# A helical minibinder against a DinB-like protein

A glycine lay in the middle of the binding site, leaving a shallow dip among the valine, methionine and alanine side chains of one helix. It belonged to the target, a DinB-like domain-containing protein from Bacillales.

Target sequence: MSEMIIDTAKKVRQVVLYQVQAVPEELFDIQADSYNNTIRWNIGHMIYWMDTYMTLAFSKESAIPASYASFFNSGTAPANWAETPPPKEELIQQLSGQLNSLSELAPESLEVQLEAPLQFGPLTFNRAGELLNFAVVHEGMHIATCNCLLKVIQGNTNEKV

Starting binder, 84 residues: MSEEAEELAEIAMAMVDRAMDDFEEGREQFERIRRGGDEEQARLFLLALANLLVMYHEQKGEVEEDPEIRRLVERAKELLERLH

Predicted structure:
Amino acid sequence: MSEMIIDTAKKVRQVVLYQVQAVPEELFDIQADSYNNTIRWNIGHMIYWMDTYMTLAFSKESAIPASYASFFNSGTAPANWAETPPPKEELIQQLSGQLNSLSELAPESLEVQLEAPLQFGPLTFNRAGELLNFAVVHEGMHIATCNCLLKVIQGNTNEKV
Amino acid sequence: MSEEAEELAEIAMAMVDRAMDDFEEGREQFERIRRGGDEEQARLFLLALANLLVMYHEQKGEVEEDPEIRRLVERAKELLERLH
């Protein structure tokens, strides 16, 4: 199970990187109808929460810029950004750095009991591997949102494809 | 996806349906990812989602008390091992 969780996390992040690299940055901040976030926000949100999950699961210090919390944490939105958000190149560097961190995980580290159970909504996490598995689900939801946003944005540009 | 991956997807949705009080939009969230078009992305998400739902139902003690949930969880674990 631990090897499956690590392998899946790495492969999902590899797909995220491939997809993000393919999106021109001029599309990152387009606000689509019925969405209250953007491609840039979803990418930053994945980075922010993977860093948080890794910090909590493995008792590590945060490895991302401290400003990411104010741009990308739950409850933030692009409409409320007071400063220039991170550019595409930086977001890719952060995604790649986290892939490297995932690649360094030993399977036995996922067996480690958390100092205290963590609760996110209806779920209770007792081991590092359970939290990492949740991180994979979370990342999958947000890359899917990016894909939906991209289709809407490109559909509007292509007019009645 | 393979026949086994499609079976796992059906089992995952049955587990979501039995957790509706806690996962109000879980079925729609999964269908959105599946409709996204990338088969490998959908497969990888399915593996993680199914594992999360197994964890959820085991934590609730439902495997011991509900034969249908036990069946779903046991089959999901078998398919997760085979699809890994």
């Amino acid at each position: 199970m631990s090897e499956m969780i690590i392998d899946t996390a790495k492969k999902v992040r590899q797909v995220v990187l491939y997809q993000v690299q393919a999106v021109p940055e001029e599309l990152f901040d387009i606000q689509a109808d019925s969405y209250n976030n953007t491609i840039r926000w979803n990418i930053g949100h994945m980075i922010y929460w993977m860093d948080t999950y890794m910090t909590l699961a493995f008792s590590k210090e945060s490895a991302i810029p401290a400003s990411y919390a104010s741009f990308f944490n739950s409850g933030t939105a692009p409409a409320n950004w007071a400063e220039t958000p991170p550019p595409k190149e930086e977001l890719i560097q952060q995604l790649s750095g986290q892939l490297n961190s995932l690649s360094e995980l030993a399977p036995e580290s996922l067996e480690v009991q958390l100092e205290a159970p963590l609760q996110f909504g209806p779920l209770t996490f007792n081991r590092a591997g359970e939290l990492l598995n949740f991180a994979v689900v979370h990342e999958g939801m947000h890359i899917a949102t990016c894909n939906c946003l991209l289709k809407v944005i490109q559909g509007n540009t292509n007019e009645k494809v | 996806m393979s026949e086994e991956a499609e079976e796992l997807a059906e089992i995952a949705m049955a587990m979501v349906d039995r957790a509706m009080d806690d996962f109000e939009e879980g079925r729609e969230q999964f269908e959105r990812i599946r409709r996204g078009g990338d088969e490998e992305q959908a497969r990888l998400f399915l593996l993680a989602l199914a594992n999360l739902l197994v964890m959820y139902h085991e934590q609730k003690g439902e495997v011991e008390e509900d034969p249908e949930i036990r069946r779903l969880v046991e089959r999901a674990k078998e398919l997760l091992e085979r699809l890994h």

All structures and binding effects described here were computed rather than measured, so even the plausible ones remain predictions.

The binder's third helix ran across that glycine, Gly140, and reached the target's N-terminal helix and a short strand at Leu123 to Phe125. Its second helix lay alongside. Each variant was made from, and compared with, the best design so far, called the template.

## Along the binder's third helix

The swap p.Asn51Val replaced a binder asparagine that touched target Met1, Met4 and Asn133 and hydrogen-bonded to the last. Predicted affinity was much higher, and the variant became the template. Valine kept those neighbours without the hydrogen bond, while binder Arg32 gained contact with target Ala144 and a bond to the Met141 backbone. The benefit may have come partly from this distant adjustment.

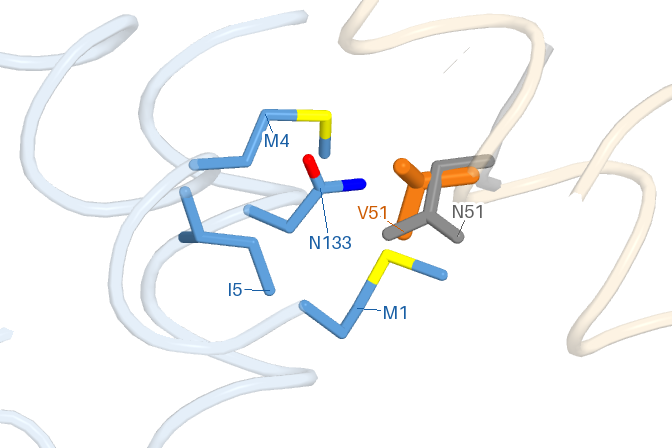
The swap p.Asn51Val, with the old side chain gray, the new one orange, and target Met1, Met4 and Asn133 blue. These views use one predicted model apiece and draw its polar contacts as dashes; a bond that most other predictions lack is treated as absent in the text.

Binder Phe45 covered target Val137, Gly140 and Met141, and p.Phe45Trp enlarged its ring. This was predicted to impair binding. Tryptophan kept these contacts and hydrogen-bonded to the Val137 backbone, but binder Val51 lost target Met4. The dip over the glycine probably could not take a double ring without disturbing the helix.

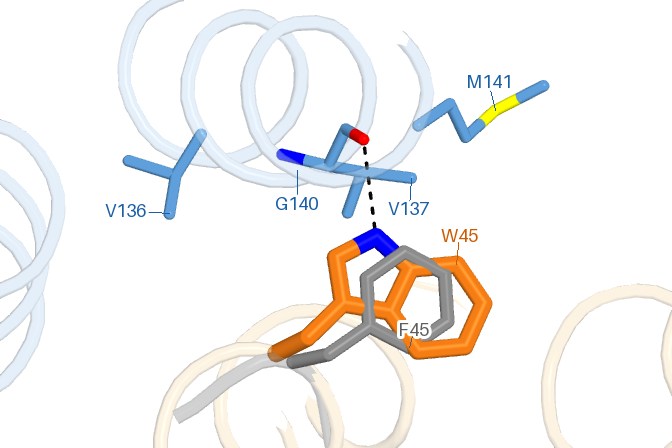
The swap p.Phe45Trp over target Val137, Gly140 and Met141.

With p.Leu52Ile, an isomer replaced the binder leucine nestled among target Leu123, Phe134 and Val137. The variant was expected to be a far weaker binder. It could not be placed reliably on the target, so its contacts were unknown. Isoleucine branches closer to the backbone, which presumably gave it an unsuitable shape for this hydrophobic pocket.

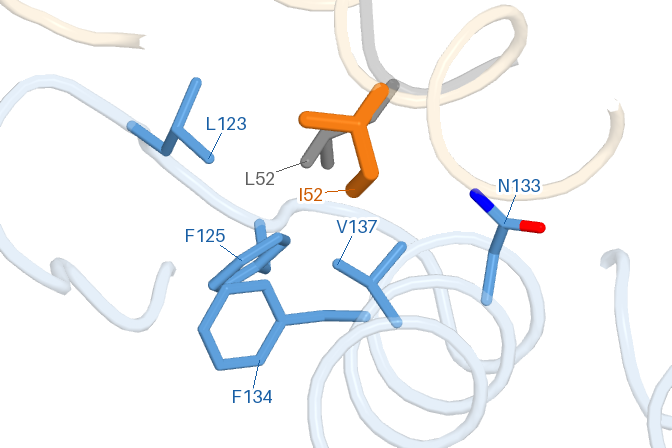
The site of p.Leu52Ile, with target Leu123, Phe134 and Val137.

Binder Gln59 hydrogen-bonded to the backbone of target Thr124, and p.Gln59Glu turned its amide into an acid. Predicted affinity was much lower. Glutamate only grazed target Asn126; binder Arg32 also lost its bonds to target Met141 and Thr145, and binder Val51 left Met4. A carboxylate cannot donate a hydrogen bond, which may be what the strand's backbone required.

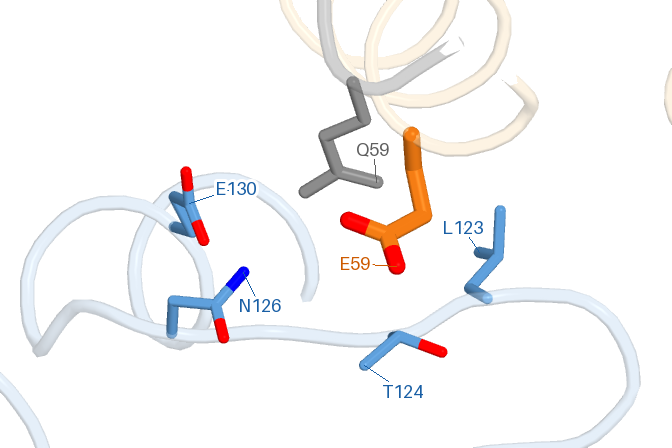
The swap p.Gln59Glu beside target Thr124 and Asn126.

At the other end of the helix, p.Gln41Leu removed a binder amide that hydrogen-bonded to target Gln19 and Asn147. The swap was predicted to be helpful and was carried forward. Leucine rested against target Ile143, and binder Glu25 gained contact with target Met141. Burying nonpolar surface apparently outweighed hydrogen bonds that water could also supply.

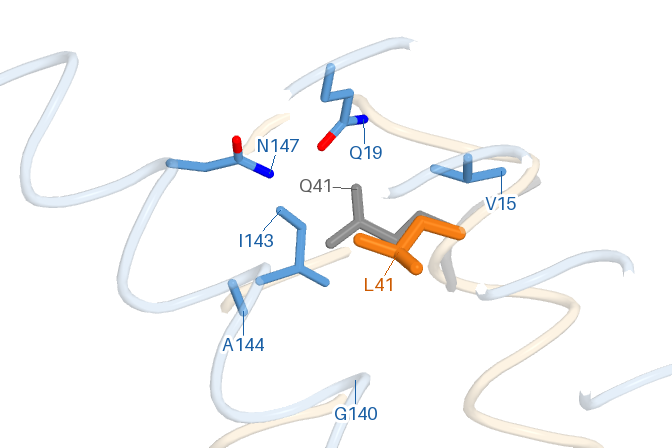
The swap p.Gln41Leu among target Gln19, Ile143 and Asn147.

In p.Phe45Gln, a flexible polar chain replaced the binder ring lying over target Val137, Gly140 and Met141. This was expected to hurt. Glutamine touched Gly140 and bonded to the target's Val136 backbone, but no longer covered Val137 or Met141. Binder Glu25, Arg32 and Leu52 lost contacts too, suggesting that the ring helped seat the surrounding interface.

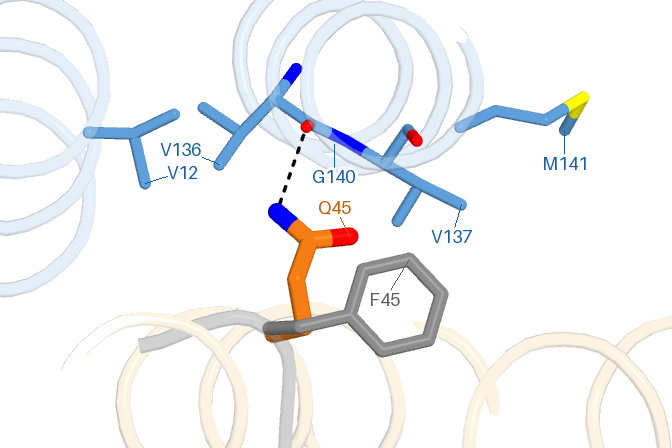
The swap p.Phe45Gln near target Val136, Val137, Gly140 and Met141.

## Where the second and third helices met the target

One variant combined p.Gln29Ser, at a binder residue touching target Met141, with p.Val51Asn, which restored asparagine where valine met target Met1 and Asn133. Together they were predicted to improve binding, and both entered the template. Ser29 stayed against Met141, Asn51 regained its bond to Asn133, and binder Leu41 reached target Val12, although binder Arg32 lost its bonds to Met141 and Thr145. Neither swap could be credited alone, and valine's earlier advantage may have depended on the surrounding sequence.

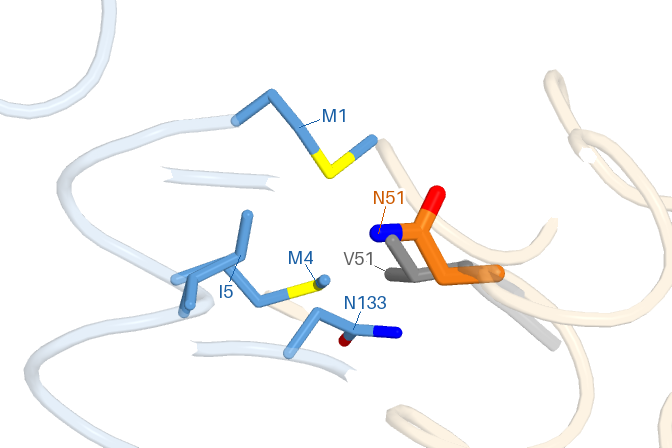
The swap p.Val51Asn beside target Met1 and Asn133.

The pair p.Ile33Met and p.Met55Ile altered a binder isoleucine against target Ala144 and a methionine spanning target Leu123, Phe125 and Glu130. The variant was predicted to have far lower affinity. Met33 kept Ala144, but Ile55 left the strand and touched Glu130 and Asn133. The whole binder shifted, bringing its Met13 and Val16 onto target Met141 and pulling its Asp22 and Phe23 off Pro122 and Leu123. Losing methionine's reach at position 55 was a plausible cause, though it was not isolated.

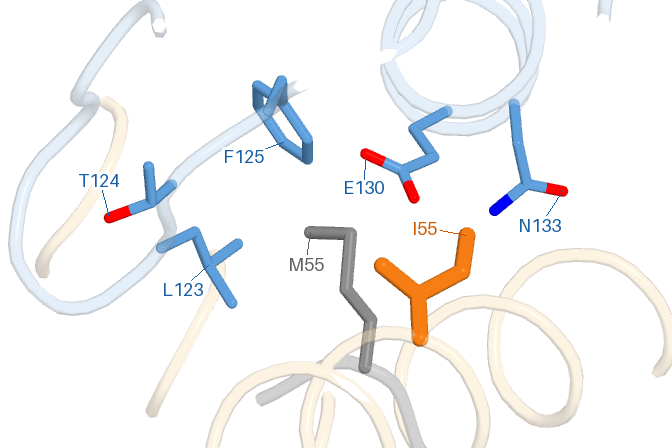
The swap p.Met55Ile with target Leu123, Phe125, Glu130 and Asn133.

Next came p.Asp22Asn with p.Leu41Lys. Binder Asp22 had leaned on target Pro122, and Leu41 on target Val12, Val15 and Ile143. The combination was predicted to be very harmful, and no dependable bound arrangement emerged. A charged lysine among those nonpolar side chains seemed the likelier problem, but the swaps were not separated.

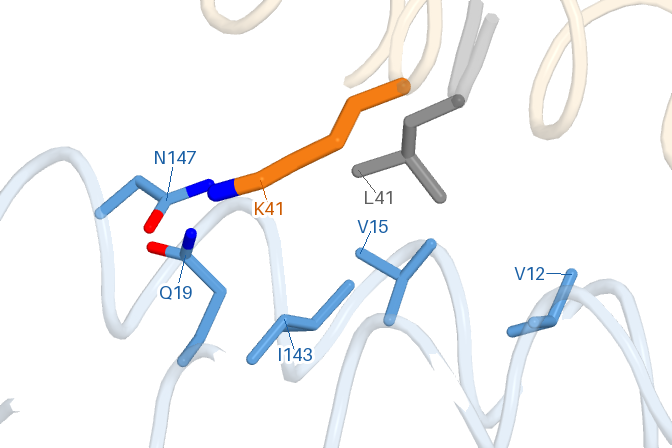
The site of p.Leu41Lys, with target Val12, Val15 and Ile143.

## Around the target's N-terminal helix

The binder's terminal histidine, changed by p.His84Leu, touched target Glu3 and Met4 and bonded to the Met4 backbone. The swap was predicted to be harmless but brought no gain, so the template stood. Leucine retained only the Met4 contact, suggesting that the polar interactions at this edge contributed little.

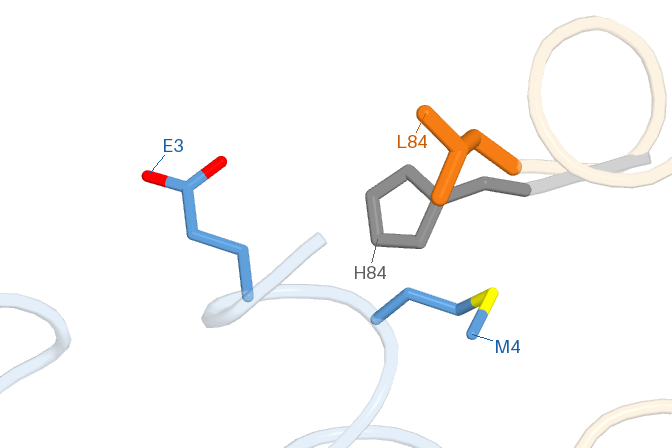
The swap p.His84Leu next to target Glu3 and Met4.

The swaps p.Ala48Glu and p.Asn51His enlarged binder residues one turn apart. Ala48 sat against target Val136 with a backbone hydrogen bond to Asn133, while Asn51 touched target Met1 and also bonded to Asn133. A much weaker binder was expected, and the complex could not be modelled with confidence. Glutamate probably crowded a space suited to a methyl group and buried a charge there, though histidine may have contributed.

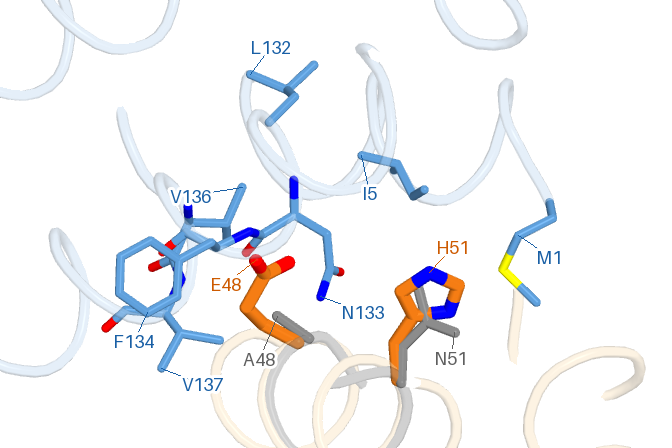
The swaps p.Ala48Glu and p.Asn51His laid onto the template's pose, with target Met1, Asn133 and Val136.

Binder Leu47 only brushed target Thr8 before p.Leu47Arg gave it length and a positive charge. Predicted affinity was about the same, and leucine stayed. Arginine formed a salt bridge with target Asp7 and a hydrogen bond to Thr8. Binder Arg43 was no longer near the like charge of target Lys11, while binder His84 lost Glu3. The new polar bonds may only have repaid the cost of shedding water.

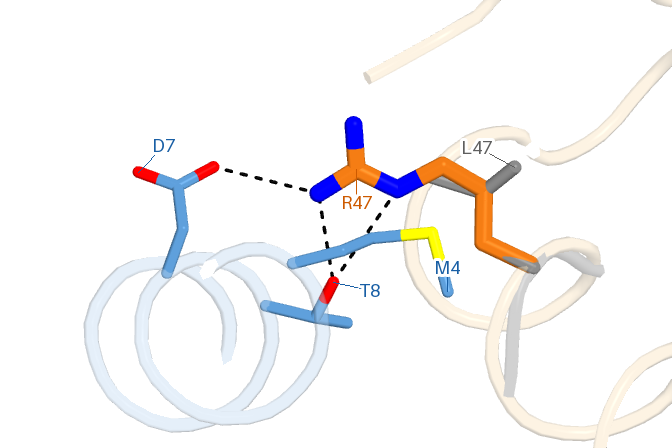
The swap p.Leu47Arg beside target Asp7 and Thr8.

Another variant joined p.Ile33Val, shortening the binder residue on target Ala144, to p.His84Arg, at the histidine against target Glu3 and Met4. The pair was predicted to impair binding. Arg84 kept Met4 and made a salt bridge with Glu3, but Val33 scarcely reached target Gly140 and Ala144. Looser packing at position 33 possibly cost more than an exposed ion pair returned, though neither swap was tried alone.

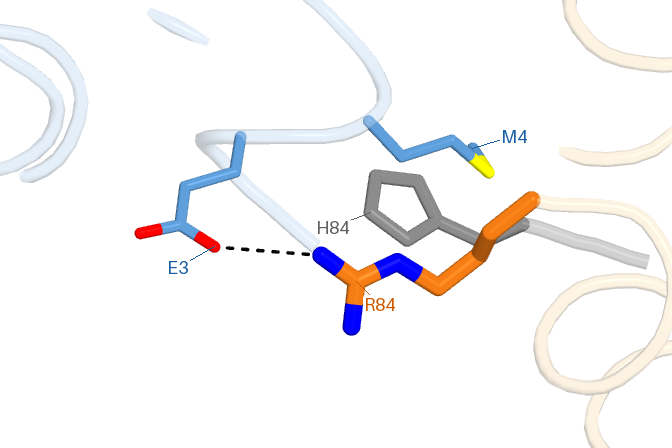
The swap p.His84Arg with target Glu3 and Met4.

## The target's central helix and its flanks

With p.Ser29Phe, a bulky ring replaced the small binder side chain beside target Met141. It was expected neither to help nor to hurt, and was not kept. Phenylalanine touched both Met141 and Ala144, while binder Leu41 lost target Val12. The position seemed roomy, with the local gain perhaps cancelled by the loss nearby.

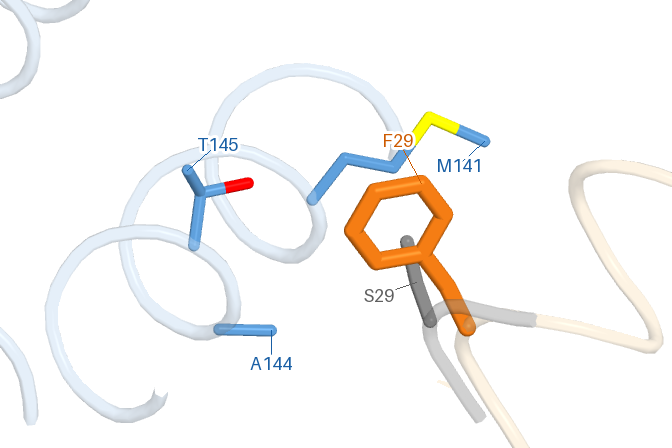
The swap p.Ser29Phe against target Met141, Ala144 and Thr145.

The swap p.Asn51Leu removed the binder amide that touched target Met1 and bonded to Asn133. Predicted affinity hardly moved, leaving the template unchanged. Leucine lay against target Ile5 and Asn133, so nonpolar contact may have offset the missing bond. The local contacts did not explain why valine had done so much more in the starting design.

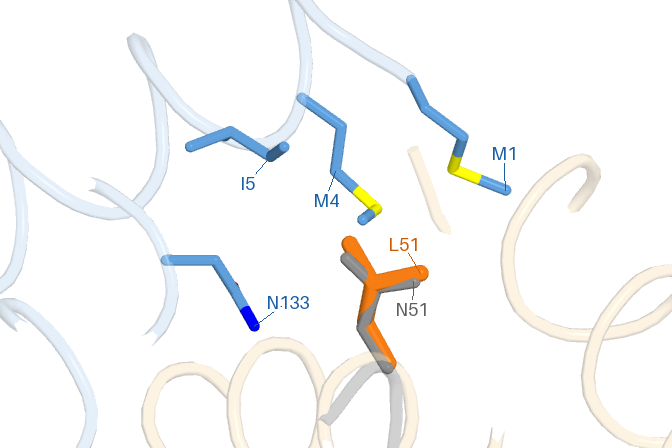
The swap p.Asn51Leu among target Met1, Ile5 and Asn133.

In p.Phe45Tyr, a hydroxyl was added to the binder ring over target Val137, Gly140 and Met141. This was predicted to be harmless, with no advantage to carry forward. Tyrosine still covered Val137 and Gly140, though not Met141. Taken with tryptophan and glutamine, it suggested that a single aromatic ring best matched the dip.

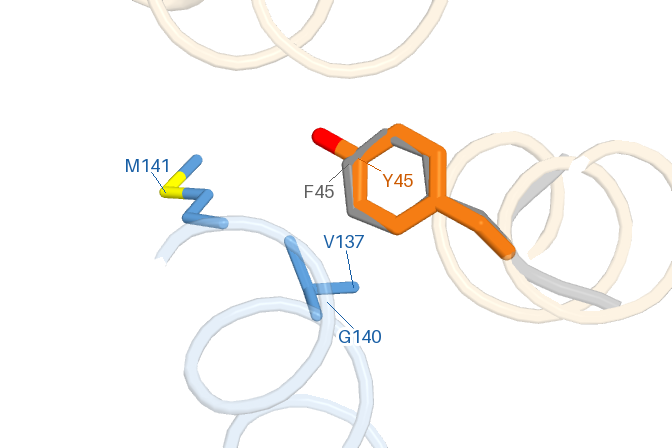
The swap p.Phe45Tyr over target Val137, Gly140 and Met141.

The swaps p.Arg32Lys and p.Leu44Lys put lysines where the binder's arginine met target Cys148 and its leucine lay among target Thr8, Lys11 and Val12. They were expected to hurt severely. No trustworthy placement was obtained. Lys44 would have replaced hydrophobic packing with a positive charge beside target Lys11, a likely penalty, although the loss of Arg32 could also have mattered.

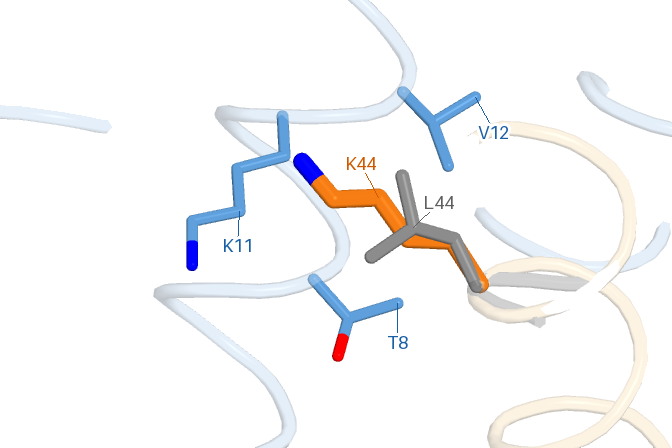
The swap p.Leu44Lys laid onto the template's pose, with target Thr8, Lys11 and Val12.

Binder Asp22, against target Pro122, and His84, against target Glu3 and Met4, were changed together by p.Asp22Ser and p.His84Ile. Predicted affinity was essentially unchanged, and neither swap was adopted. Serine still met Pro122, and isoleucine kept only Met4. Both positions appeared to be tolerant parts of the rim.

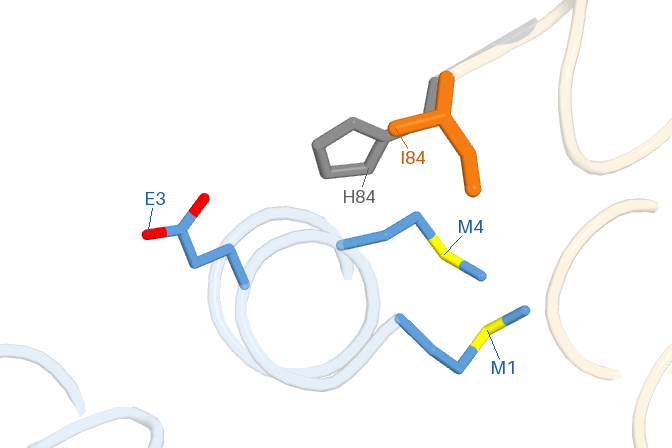
The swap p.His84Ile near target Met1, Glu3 and Met4.

## The interface as a whole

The best design was the template formed by p.Gln29Ser and p.Val51Asn on top of p.Gln41Leu. With position 51 restored, it differed from the start only at Ser29 and Leu41, yet was expected to be a much stronger binder.

Final sequence: MSEEAEELAEIAMAMVDRAMDDFEEGRESFERIRRGGDEELARLFLLALANLLVMYHEQKGEVEEDPEIRRLVERAKELLERLH

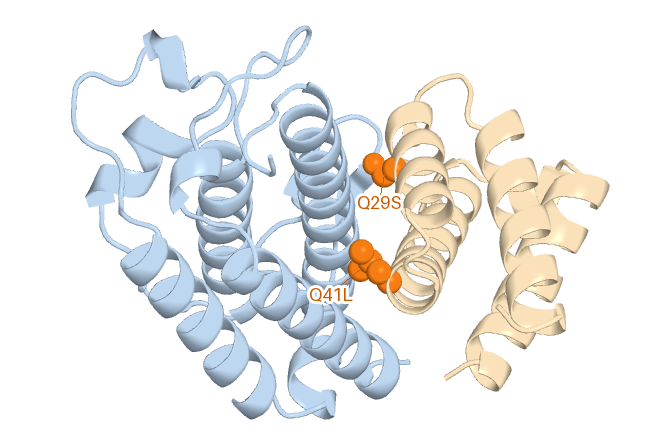
The final complex, with the target pale blue, the binder pale orange, and the side chains from p.Gln29Ser and p.Gln41Leu as orange spheres.

The predictions favored a closely fitted nonpolar face on the binder's third helix. That meant leucine at 41 against target Val12, Val15 and Ile143, phenylalanine or tyrosine at 45 over Gly140, and leucine rather than isoleucine at 52 among Leu123, Phe134 and Val137. At the end of that face, they favored glutamine at 59, bonded to the target's Thr124 backbone. Paired swaps gave less direct support for keeping binder Ile33, Leu44, a small Ala48 and a long Met55.

Binder positions 22, 29, 47 and 84 accepted quite different side chains, and position 51 accommodated asparagine, valine or leucine, with a benefit that seemed to depend on context. New salt bridges at the rim came with no predicted gain. The changes to avoid, by these predictions, were an oversized ring or a polar chain at 45, an acid at 59, branching near the backbone at 52 and probably 55, and, as far as paired swaps could show, charges at 41, 44 or 48.